A tryptophan on one strand of the target, a DUF4412 domain-containing protein from Dyadobacter, marks one end of the binding site. From there the site runs across a sheet and its loops, past several glutamates, to a patch of methionine and valine. The binder is a helical minibinder of 82 residues. Every structure and binding effect described here is predicted by computer, and none is measured in a laboratory.

Target sequence: MMRYIILALLLIFNKACNGQKKAQMERFDITNFKKKAVKGEHIYITEDKIKVRQWQSSSEVFIQESSGINSTELLYQEFYSDSGFLKLSGKEFHGFSIGLWKEFSRSGMITKEWNEDEGYEFTIEELDVKMKALGVNIRFLQSGVSVMKAKVGRPEYVVTYPVDDNPYEVRKLSIDGITGQTLTEEIVKIRH

Starting binder: MGFKLKGINYPRFEQLLEQFRYYAYSDDDDPLRRELFARLKKFLRRARSPEEAREVVEILIEEFPELSDRLREVMKKVLESR

Co-folded model of the target and the binder:
């Protein structure tokens, strides 16, 4: 009886340690940041061609952004400035939050979890297909191409993109965030 | 371009500035204008320092001088919460 209880406790303990290891692998290297930062930030590119930008936004928080070169999608992370433990993690696309976001306590426990795609049944992947059919690449940072979320009772995407080498105008599409139907299409003049 | 970015060198500011060019003059009740200013607030909260946040706002005021009162109000609120 007692031997099985001790073995069960050891198995439970090992499982908890492995969970903490996963949380701690998202740890910010404070010493390396302080050594390598220039004007308050550290920027580097990994062997896998991921651009990483690190800085301290307040006395409480280090921020790390990771993205493919010129990608419109990035991984946004915040870390506690005293421990380097992960505090917040989620993805952004054209500057708005997408997908699953998580907050963590200083001990590495998930304290909040939410999905920023809620209500948008027409996905960004489907939006990408739609826009590629129009010759527009929303996955790559390029002048004149922008995606925004908007909600007036109903979720929408708003996409802007250049019109045939005209530097003074963009086409603006409002797209239903549930069905993917184009709701409006207009030409917008850019102030210069 | 580099003149307008005076030591601010990351793609998110360039994207924000571009979005201002498209949507800053939308009607006051336009949800895109609301989203634009929400993104500005987020950008200013994440700045390396209050001085960088002020520099961002100064660049925006230079290009959109008719929005200067609104932009300064946003900056003031964000800096008070940092």
């Amino acid at each position: 009886m007692m031997r099985y209880i001790i073995l069960a406790l050891l198995l439970i303990f090992n499982k908890a340690c492995n969970g903490q290891k996963k949380a701690q692998m998202e740890r910010f290297d404070i010493t390396n940041f302080k050594k390598k930062a220039v004007k308050g930030e550290h920027i580097y590119i990994t062997e896998d061609k991921i651009k990483v930008r690190q800085w301290q936004s307040s006395s409480e928080v280090f921020i790390q952004e990771s993205s493919g070169i010129n990608s419109t999608e990035l991984l946004y992370q915040e870390f506690y400035s005293d421990s380097g433990f992960l505090k917040l993690s989620g993805k952004e696309f054209h500057g708005f939050s997408i997908g699953l976001w998580k907050e963590f306590s200083r001990s590495g426990m998930i304290t909040k979890e939410w999905n920023e795609d809620e209500g948008y049944e027409f996905t960004i992947e489907e939006l990408d297909v739609k826009m590629k059919a129009l010759g527009v690449n929303i996955r790559f940072l390029q002048s004149g191409v922008s995606v925004m979320k908007a909600k007036v009772g109903r979720p929408e995407y708003v996409v802007t993109y250049p019109v045939d080498d005209n530097p003074y105008e963009v086409r603006k599409l409002s797209i239903d965030g549930i069905t993917g139907q184009t709701l409006t299409e207009e030409i917008v003049k850019i102030r210069h | 371009m580099g003149f307008k970015l005076k030591g601010i060198n990351y793609p998110r500011f360039e994207q924000l500035l571009e979005q201002f060019r498209y949507y800053a003059y939308s009607d006051d009740d336009d949800p895109l204008r609301r989203e634009l200013f929400a993104r500005l607030k987020k950008f200013l909260r994440r700045a390396r320092s209050p001085e960088e946040a002020r520099e961002v706002v100064e660049i925006l005021i230079e290009e959109f001088p008719e929005l200067s009162d609104r932009l300064r109000e946003v900056m003031k609120k964000v800096l008070e919460s940092r």

All mutations are in the binder. Each variant is built on, and compared with, the baseline, meaning the best design so far.

## Variant 1

Q: What does Y23F + A47R do to the starting design?

A: It is predicted to be neutral, so the baseline stays. On the binder's first helix, Phe23 meets target Met148, Thr160 and Lys172 just as tyrosine does, suggesting that the hydroxyl adds little here. Arg47, in a loop, only grazes the target, like the alanine it replaces.

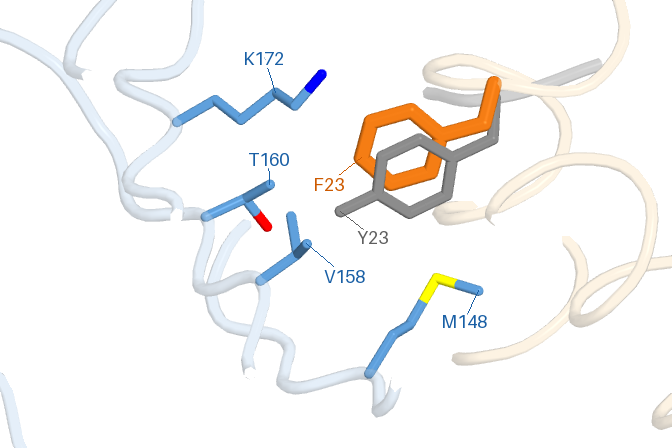
Y23F near target Met148, Val158, Thr160 and Lys172, with the old side chain gray, the new one orange and the target's residues blue. Only one of the repeated predictions is pictured each time, with dashes for its possible hydrogen bonds; the description keeps to bonds found in a majority of the models.

## Variant 2

Q: How does E18Q + E35R + R46M fare?

A: Predicted affinity is far lower, and the binder sits differently. In the baseline, Arg46 on the second helix lies against target Ile63, hydrogen-bonds to Tyr76 and forms a salt bridge with Glu92. Uncharged Met46 makes no lasting contact, while the binder's new Arg35 takes up Glu92 and Tyr76. Binder Gln18 moves from target Ser143 and Gly144 to Met148. Relocating the positive charge may be what shifts the pose.

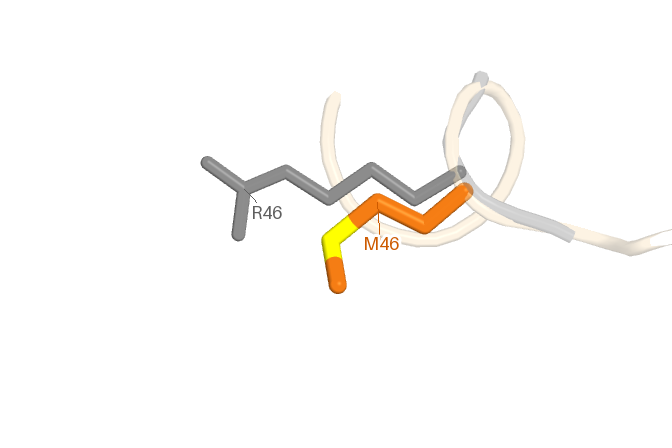
R46M, with the old binder laid onto the new pose and no target residue near enough to draw.

## Variant 3

Q: What follows from E18D + R48A + R82V?

A: The set is predicted to be harmful. Binder Arg48 has a salt bridge to target Glu41 and a hydrogen bond to the Lys39 backbone, and alanine can make neither. The shorter Asp18 keeps its bond to target Gly144 but loses Ser143, and Val82 gives up the target's Ser57 backbone. Any of these losses could contribute.

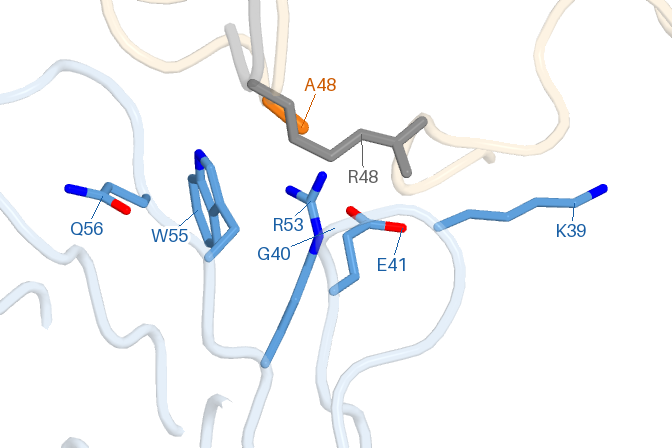
R48A among target Lys39, Glu41, Arg53 and Trp55.

## Variant 4

Q: What about R21L + Y22L + L32Y?

A: Predicted affinity hardly moves. Binder Tyr22 bonds to the target's Gly144 backbone and covers Thr160, Val170 and Ile190, of which Leu22 retains only Thr160. However, binder Leu21 now leans on Ile190, and Tyr32 spreads over the target's Met148 patch and hydrogen-bonds to Glu156. Gains and losses may cancel.

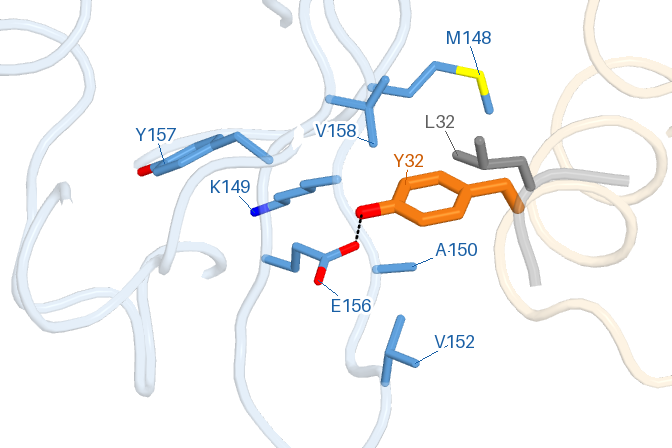
L32Y beside target Met148, Val152, Glu156 and Val158.

## Variant 5

Q: How does E18Q + R21D + R46H compare?

A: It is inferior by the score. Binder His46 preserves the contacts with target Trp55, Ile63 and Tyr76, but not the salt bridge to Glu92. Histidine is shorter than arginine and mostly uncharged, which may explain the drop. Binder Gln18 finds the target's Val145 backbone, while Asp21 stays peripheral.

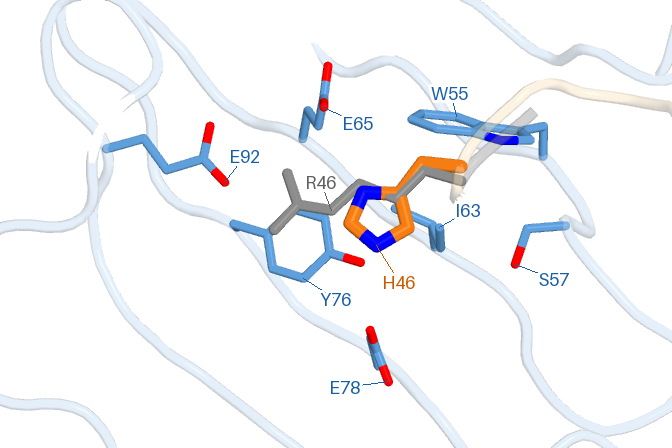
R46H facing target Trp55, Ile63, Tyr76 and Glu92.

## Variant 6

Q: What is the effect of E18R + R39Q?

A: The pair is predicted to be beneficial and becomes the baseline. Where Glu18 bonds to target Ser143 and Gly144, Arg18 bonds to the backbone of Leu141 and Val145 and lies along Gly144 and Ser146. Arginine's long reach and hydrogen-bond donors suit exposed backbone carbonyls. On the second helix, Gln39 bonds to the backbone of target Gly95 instead of His94, and binder Tyr23 also gains a bond to target Thr160. Neither mutation can be credited alone.

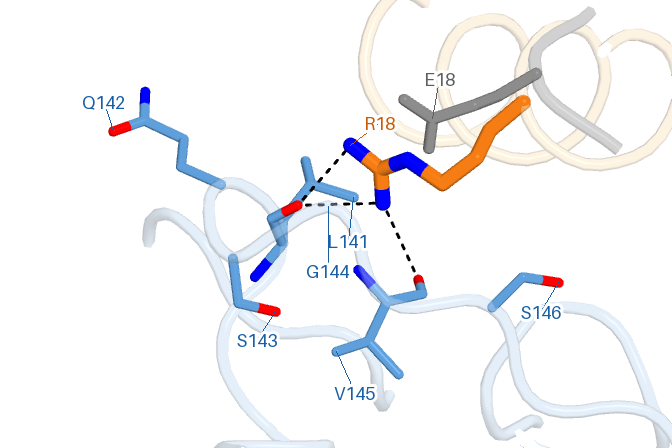
E18R along the target stretch from Leu141 to Ser146.

## Variant 7

Q: What happens with G2S + N9V + R18L?

A: These are predicted to be harmless, but bring no gain and are not kept. Binder Leu18 touches target Gly144 without arginine's backbone bonds, so those bonds seem dispensable. Ser2 stays off the target and Val9 only brushes it, though a new bond from binder Tyr10 to target Glu41 may compensate.

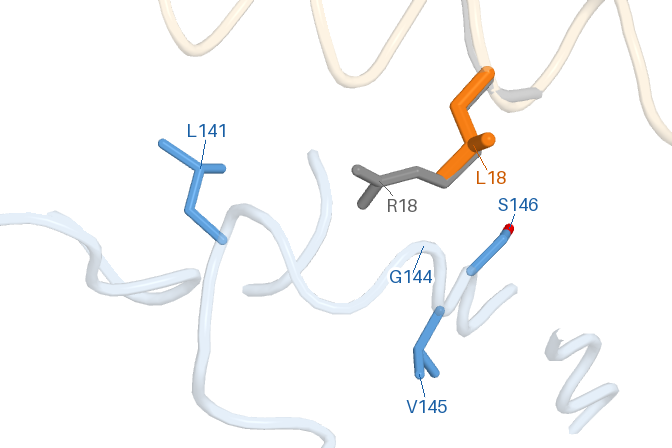
R18L near target Leu141, Gly144, Val145 and Ser146.

## Variant 8

Q: What does Y23F + A47R do on this baseline?

A: It leaves predicted affinity about level. Without a hydroxyl, binder Phe23 loses the bond to target Thr160, but its ring still rests against Met148 and now reaches Lys172. Binder Arg47 merely skims target Trp55 and Ser57.

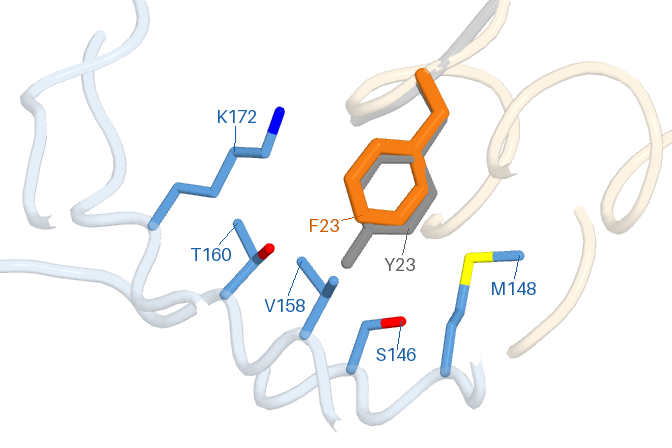
Y23F with target Ser146, Met148, Thr160 and Lys172.

## Variant 9

Q: How does E14R + Y23Q + A47L turn out?

A: The variant is predicted to be neutral. On the first helix, Arg14 leaves target Leu141, and Gln23 gives up the ring's contact with Ser146, Met148 and Thr160. Leu47 remains marginal, and binder Arg12 loses its bridges to target Glu65 and Glu92. The contacts do not explain why so much loss is tolerated.

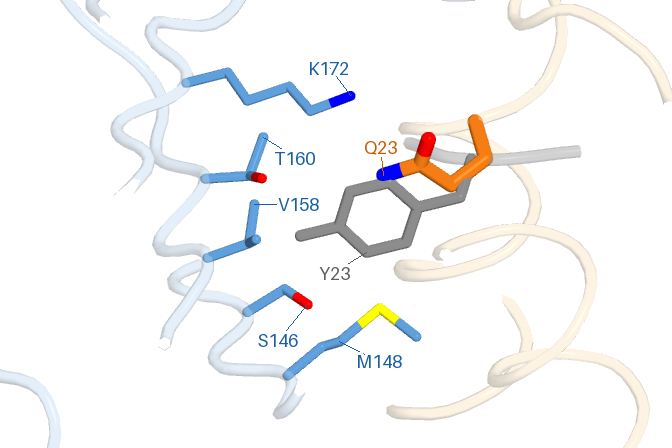
Y23Q near target Ser146, Met148, Thr160 and Lys172.

## Variant 10

Q: What comes of E14D + A47G + E63P?

A: By the score, it roughly ties with the baseline. The shorter Asp14 scarcely reaches target Leu141, and Gly47 contributes as little contact as alanine. On the binder's third helix, position 63 gains a backbone hydrogen bond to target Arg191 as proline, with no evident net benefit.

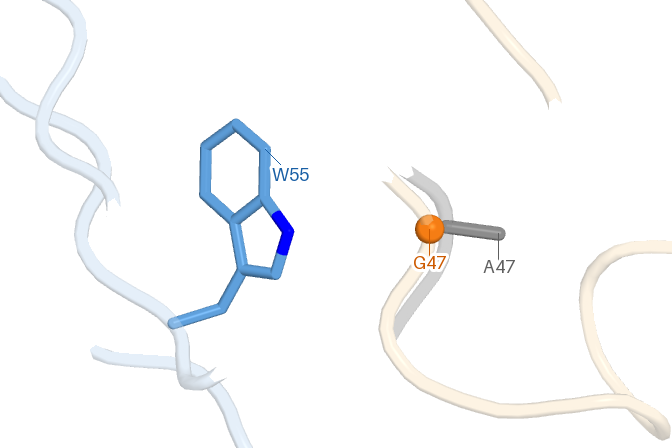
A47G next to target Trp55.

## Variant 11

Q: And E14V + P31E + R82E?

A: Predicted affinity is essentially unchanged. Binder Val14 keeps the contact with target Leu141, and Glu31, on the second helix, adds Ala150 to proline's contact with Val152. At the binder's C-terminus, Glu82 loses the bond to target Ser57, which therefore looks expendable.

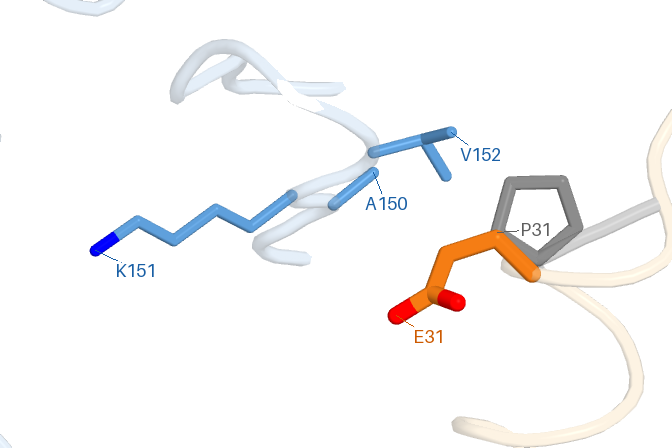
P31E beside target Ala150, Lys151 and Val152.

## Variant 12

Q: Where does Y23N + R46L + A47Y land?

A: It is predicted to be strongly deleterious. Binder Leu46 still touches target Tyr76 but loses the hydrogen bonds, the Ile63 contact and the Glu92 bridge. Asn23 retains target Met148 and bonds to Lys172, while Tyr47 hardly engages. Since positions 23 and 47 tolerate other changes, losing Arg46 is the likeliest cause.

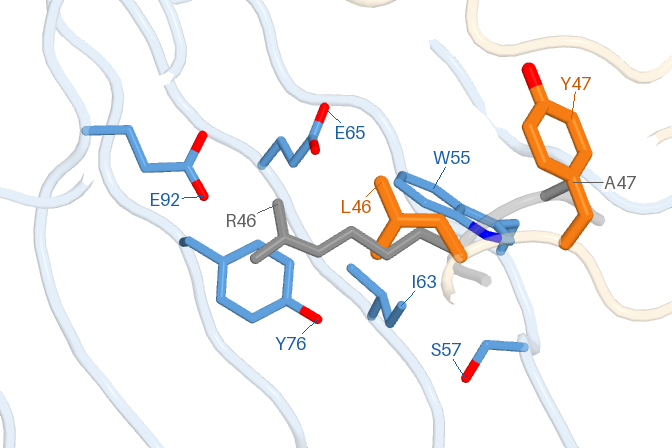
R46L and A47Y with target Trp55, Ser57, Ile63, Tyr76 and Glu92.

## Variant 13

Q: What does Y23W + R46K + R48F yield?

A: Predicted affinity is much lower. Binder Lys46 keeps the positive charge but only grazes the site, suggesting that arginine's reach and flat guanidinium group matter too. Phe48 loses the polar links to target Lys39 and Glu41, and Trp23 trades Ser146 and Thr160 for Val158. The share of each mutation is unknown.

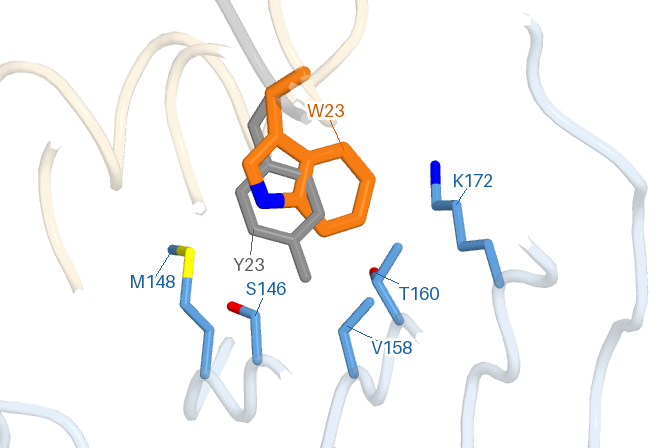
Y23W against target Ser146, Met148, Val158 and Thr160.

## Variant 14

Q: How does L32F + R46F + R48Y perform?

A: It is far inferior by the score. Binder Phe32 covers more of the target around Met148 and Val158 than leucine does. Phe46 and Tyr48, however, make only glancing contact near target Trp55, and the bridges to Glu92 and Glu41 disappear. Aromatic rings seem poor substitutes for arginines beside these acids.

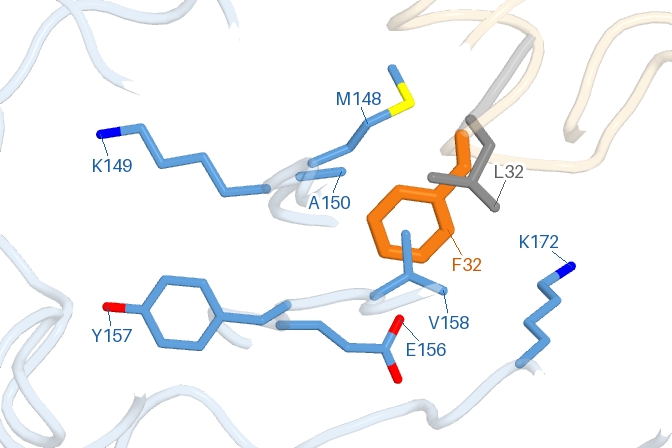
L32F near target Met148, Ala150, Glu156 and Val158.

## Variant 15

Q: What results from E14D + A47L + E52R?

A: The combination is predicted to be neutral. Binder Asp14 lets go of target Leu141, Leu47 stays at the margin, and the charge reversal at position 52, on the third helix, removes a salt bridge to target Arg53. Binder Arg12 also loses its bridges, while Tyr10 gains a bond to target Glu41, possibly offsetting the losses.

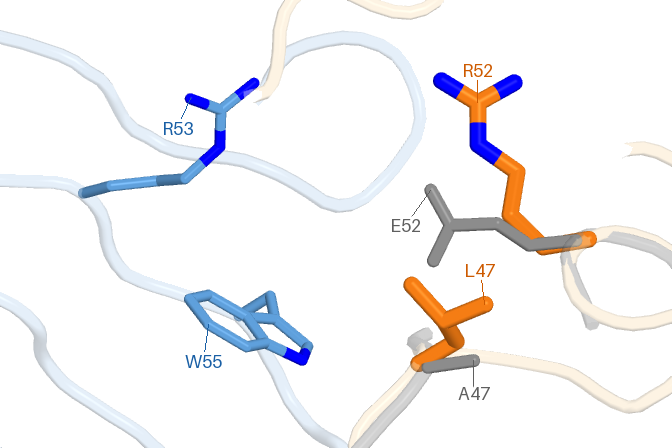
A47L and E52R near target Arg53 and Trp55.

## Variant 16

Q: What is the outcome of N9Y + Q15I + A47R?

A: This set is predicted to be helpful and is carried forward as the baseline. Binder Ile15 meets target His94 and Leu141 as glutamine does, but its nonpolar side chain may suit the leucine better. In the loop before the first helix, Tyr9 gains a backbone bond to target Arg53, and neighboring Tyr10 bonds to Glu65. Arg47 remains peripheral, so positions 9 and 15 are the likelier contributors, though neither is tested alone.

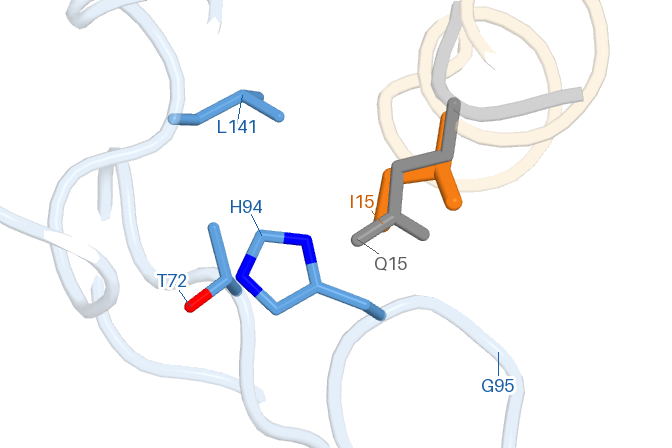
Q15I beside target Thr72, His94, Gly95 and Leu141.

## Variant 17

Q: What does R18E + K42P do?

A: The pair is predicted to be very harmful and is dropped. Binder Glu18 exchanges the bonds to target Leu141 and Val145 for its original contacts with Ser143 and Gly144. Pro42 loses lysine's bridge to target Glu92 and bond to the Gly95 backbone, and may also distort the second helix. Glutamate works at position 18 in the starting design, so the proline is the stronger suspect.

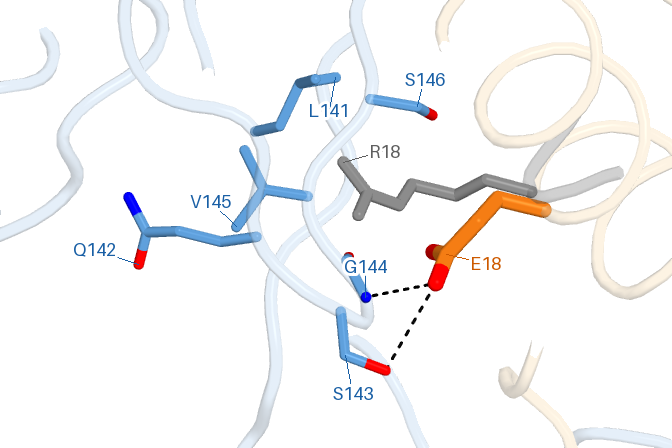
R18E beside target Leu141, Ser143, Gly144 and Val145.

## What the target wants

The best design overall is variant 16, which carries N9Y + Q15I + E18R + R39Q + A47R. It is superior to the start by the score, and its interface is predicted with confidence.

Final binder: MGFKLKGIYYPRFEILLRQFRYYAYSDDDDPLRRELFAQLKKFLRRRRSPEEAREVVEILIEEFPELSDRLREVMKKVLESR

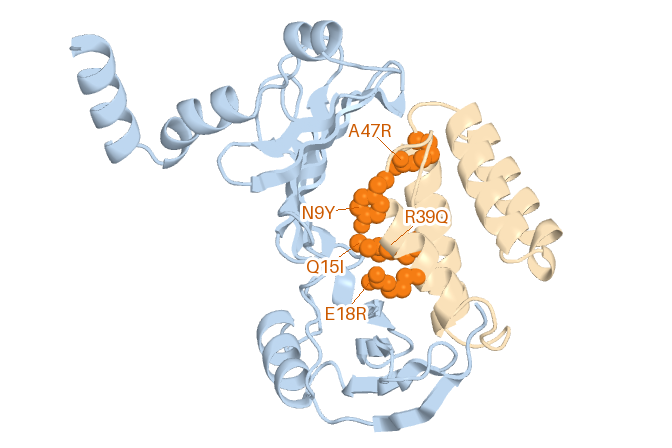
The final complex, with the target pale blue, the binder pale orange and the side chains that differ from the start as orange spheres.

The predictions most clearly favor arginine at binder position 46, lying against target Ile63 and Tyr76 and pairing with Glu92. They also favor keeping binder Lys42 by Glu92 and Arg48 by Glu41 and Trp55. Every variant that replaces one of these three fares worse, although always with other mutations present.

Along the first helix and the loop before it, the favored combination is Tyr9 with its backbone against target Arg53, nonpolar Ile15 by Leu141, and Arg18 along the backbone around Gly144, though leucine is tolerated there. On the second helix, Gln39 supplies a hydrogen bond to target Gly95. Binder Tyr22, Tyr23 and Leu32 cover the surface around target Met148 and Thr160 but accept some substitution, and positions 14, 31, 47 and 82 appear permissive.

The predictions argue against uncharged residues or lysine at binder position 46, alanine or aromatic rings at 48, and proline at 42. Broader contact near target Met148 does not appear to make up for losing the salt bridges at the Trp55 end of the site.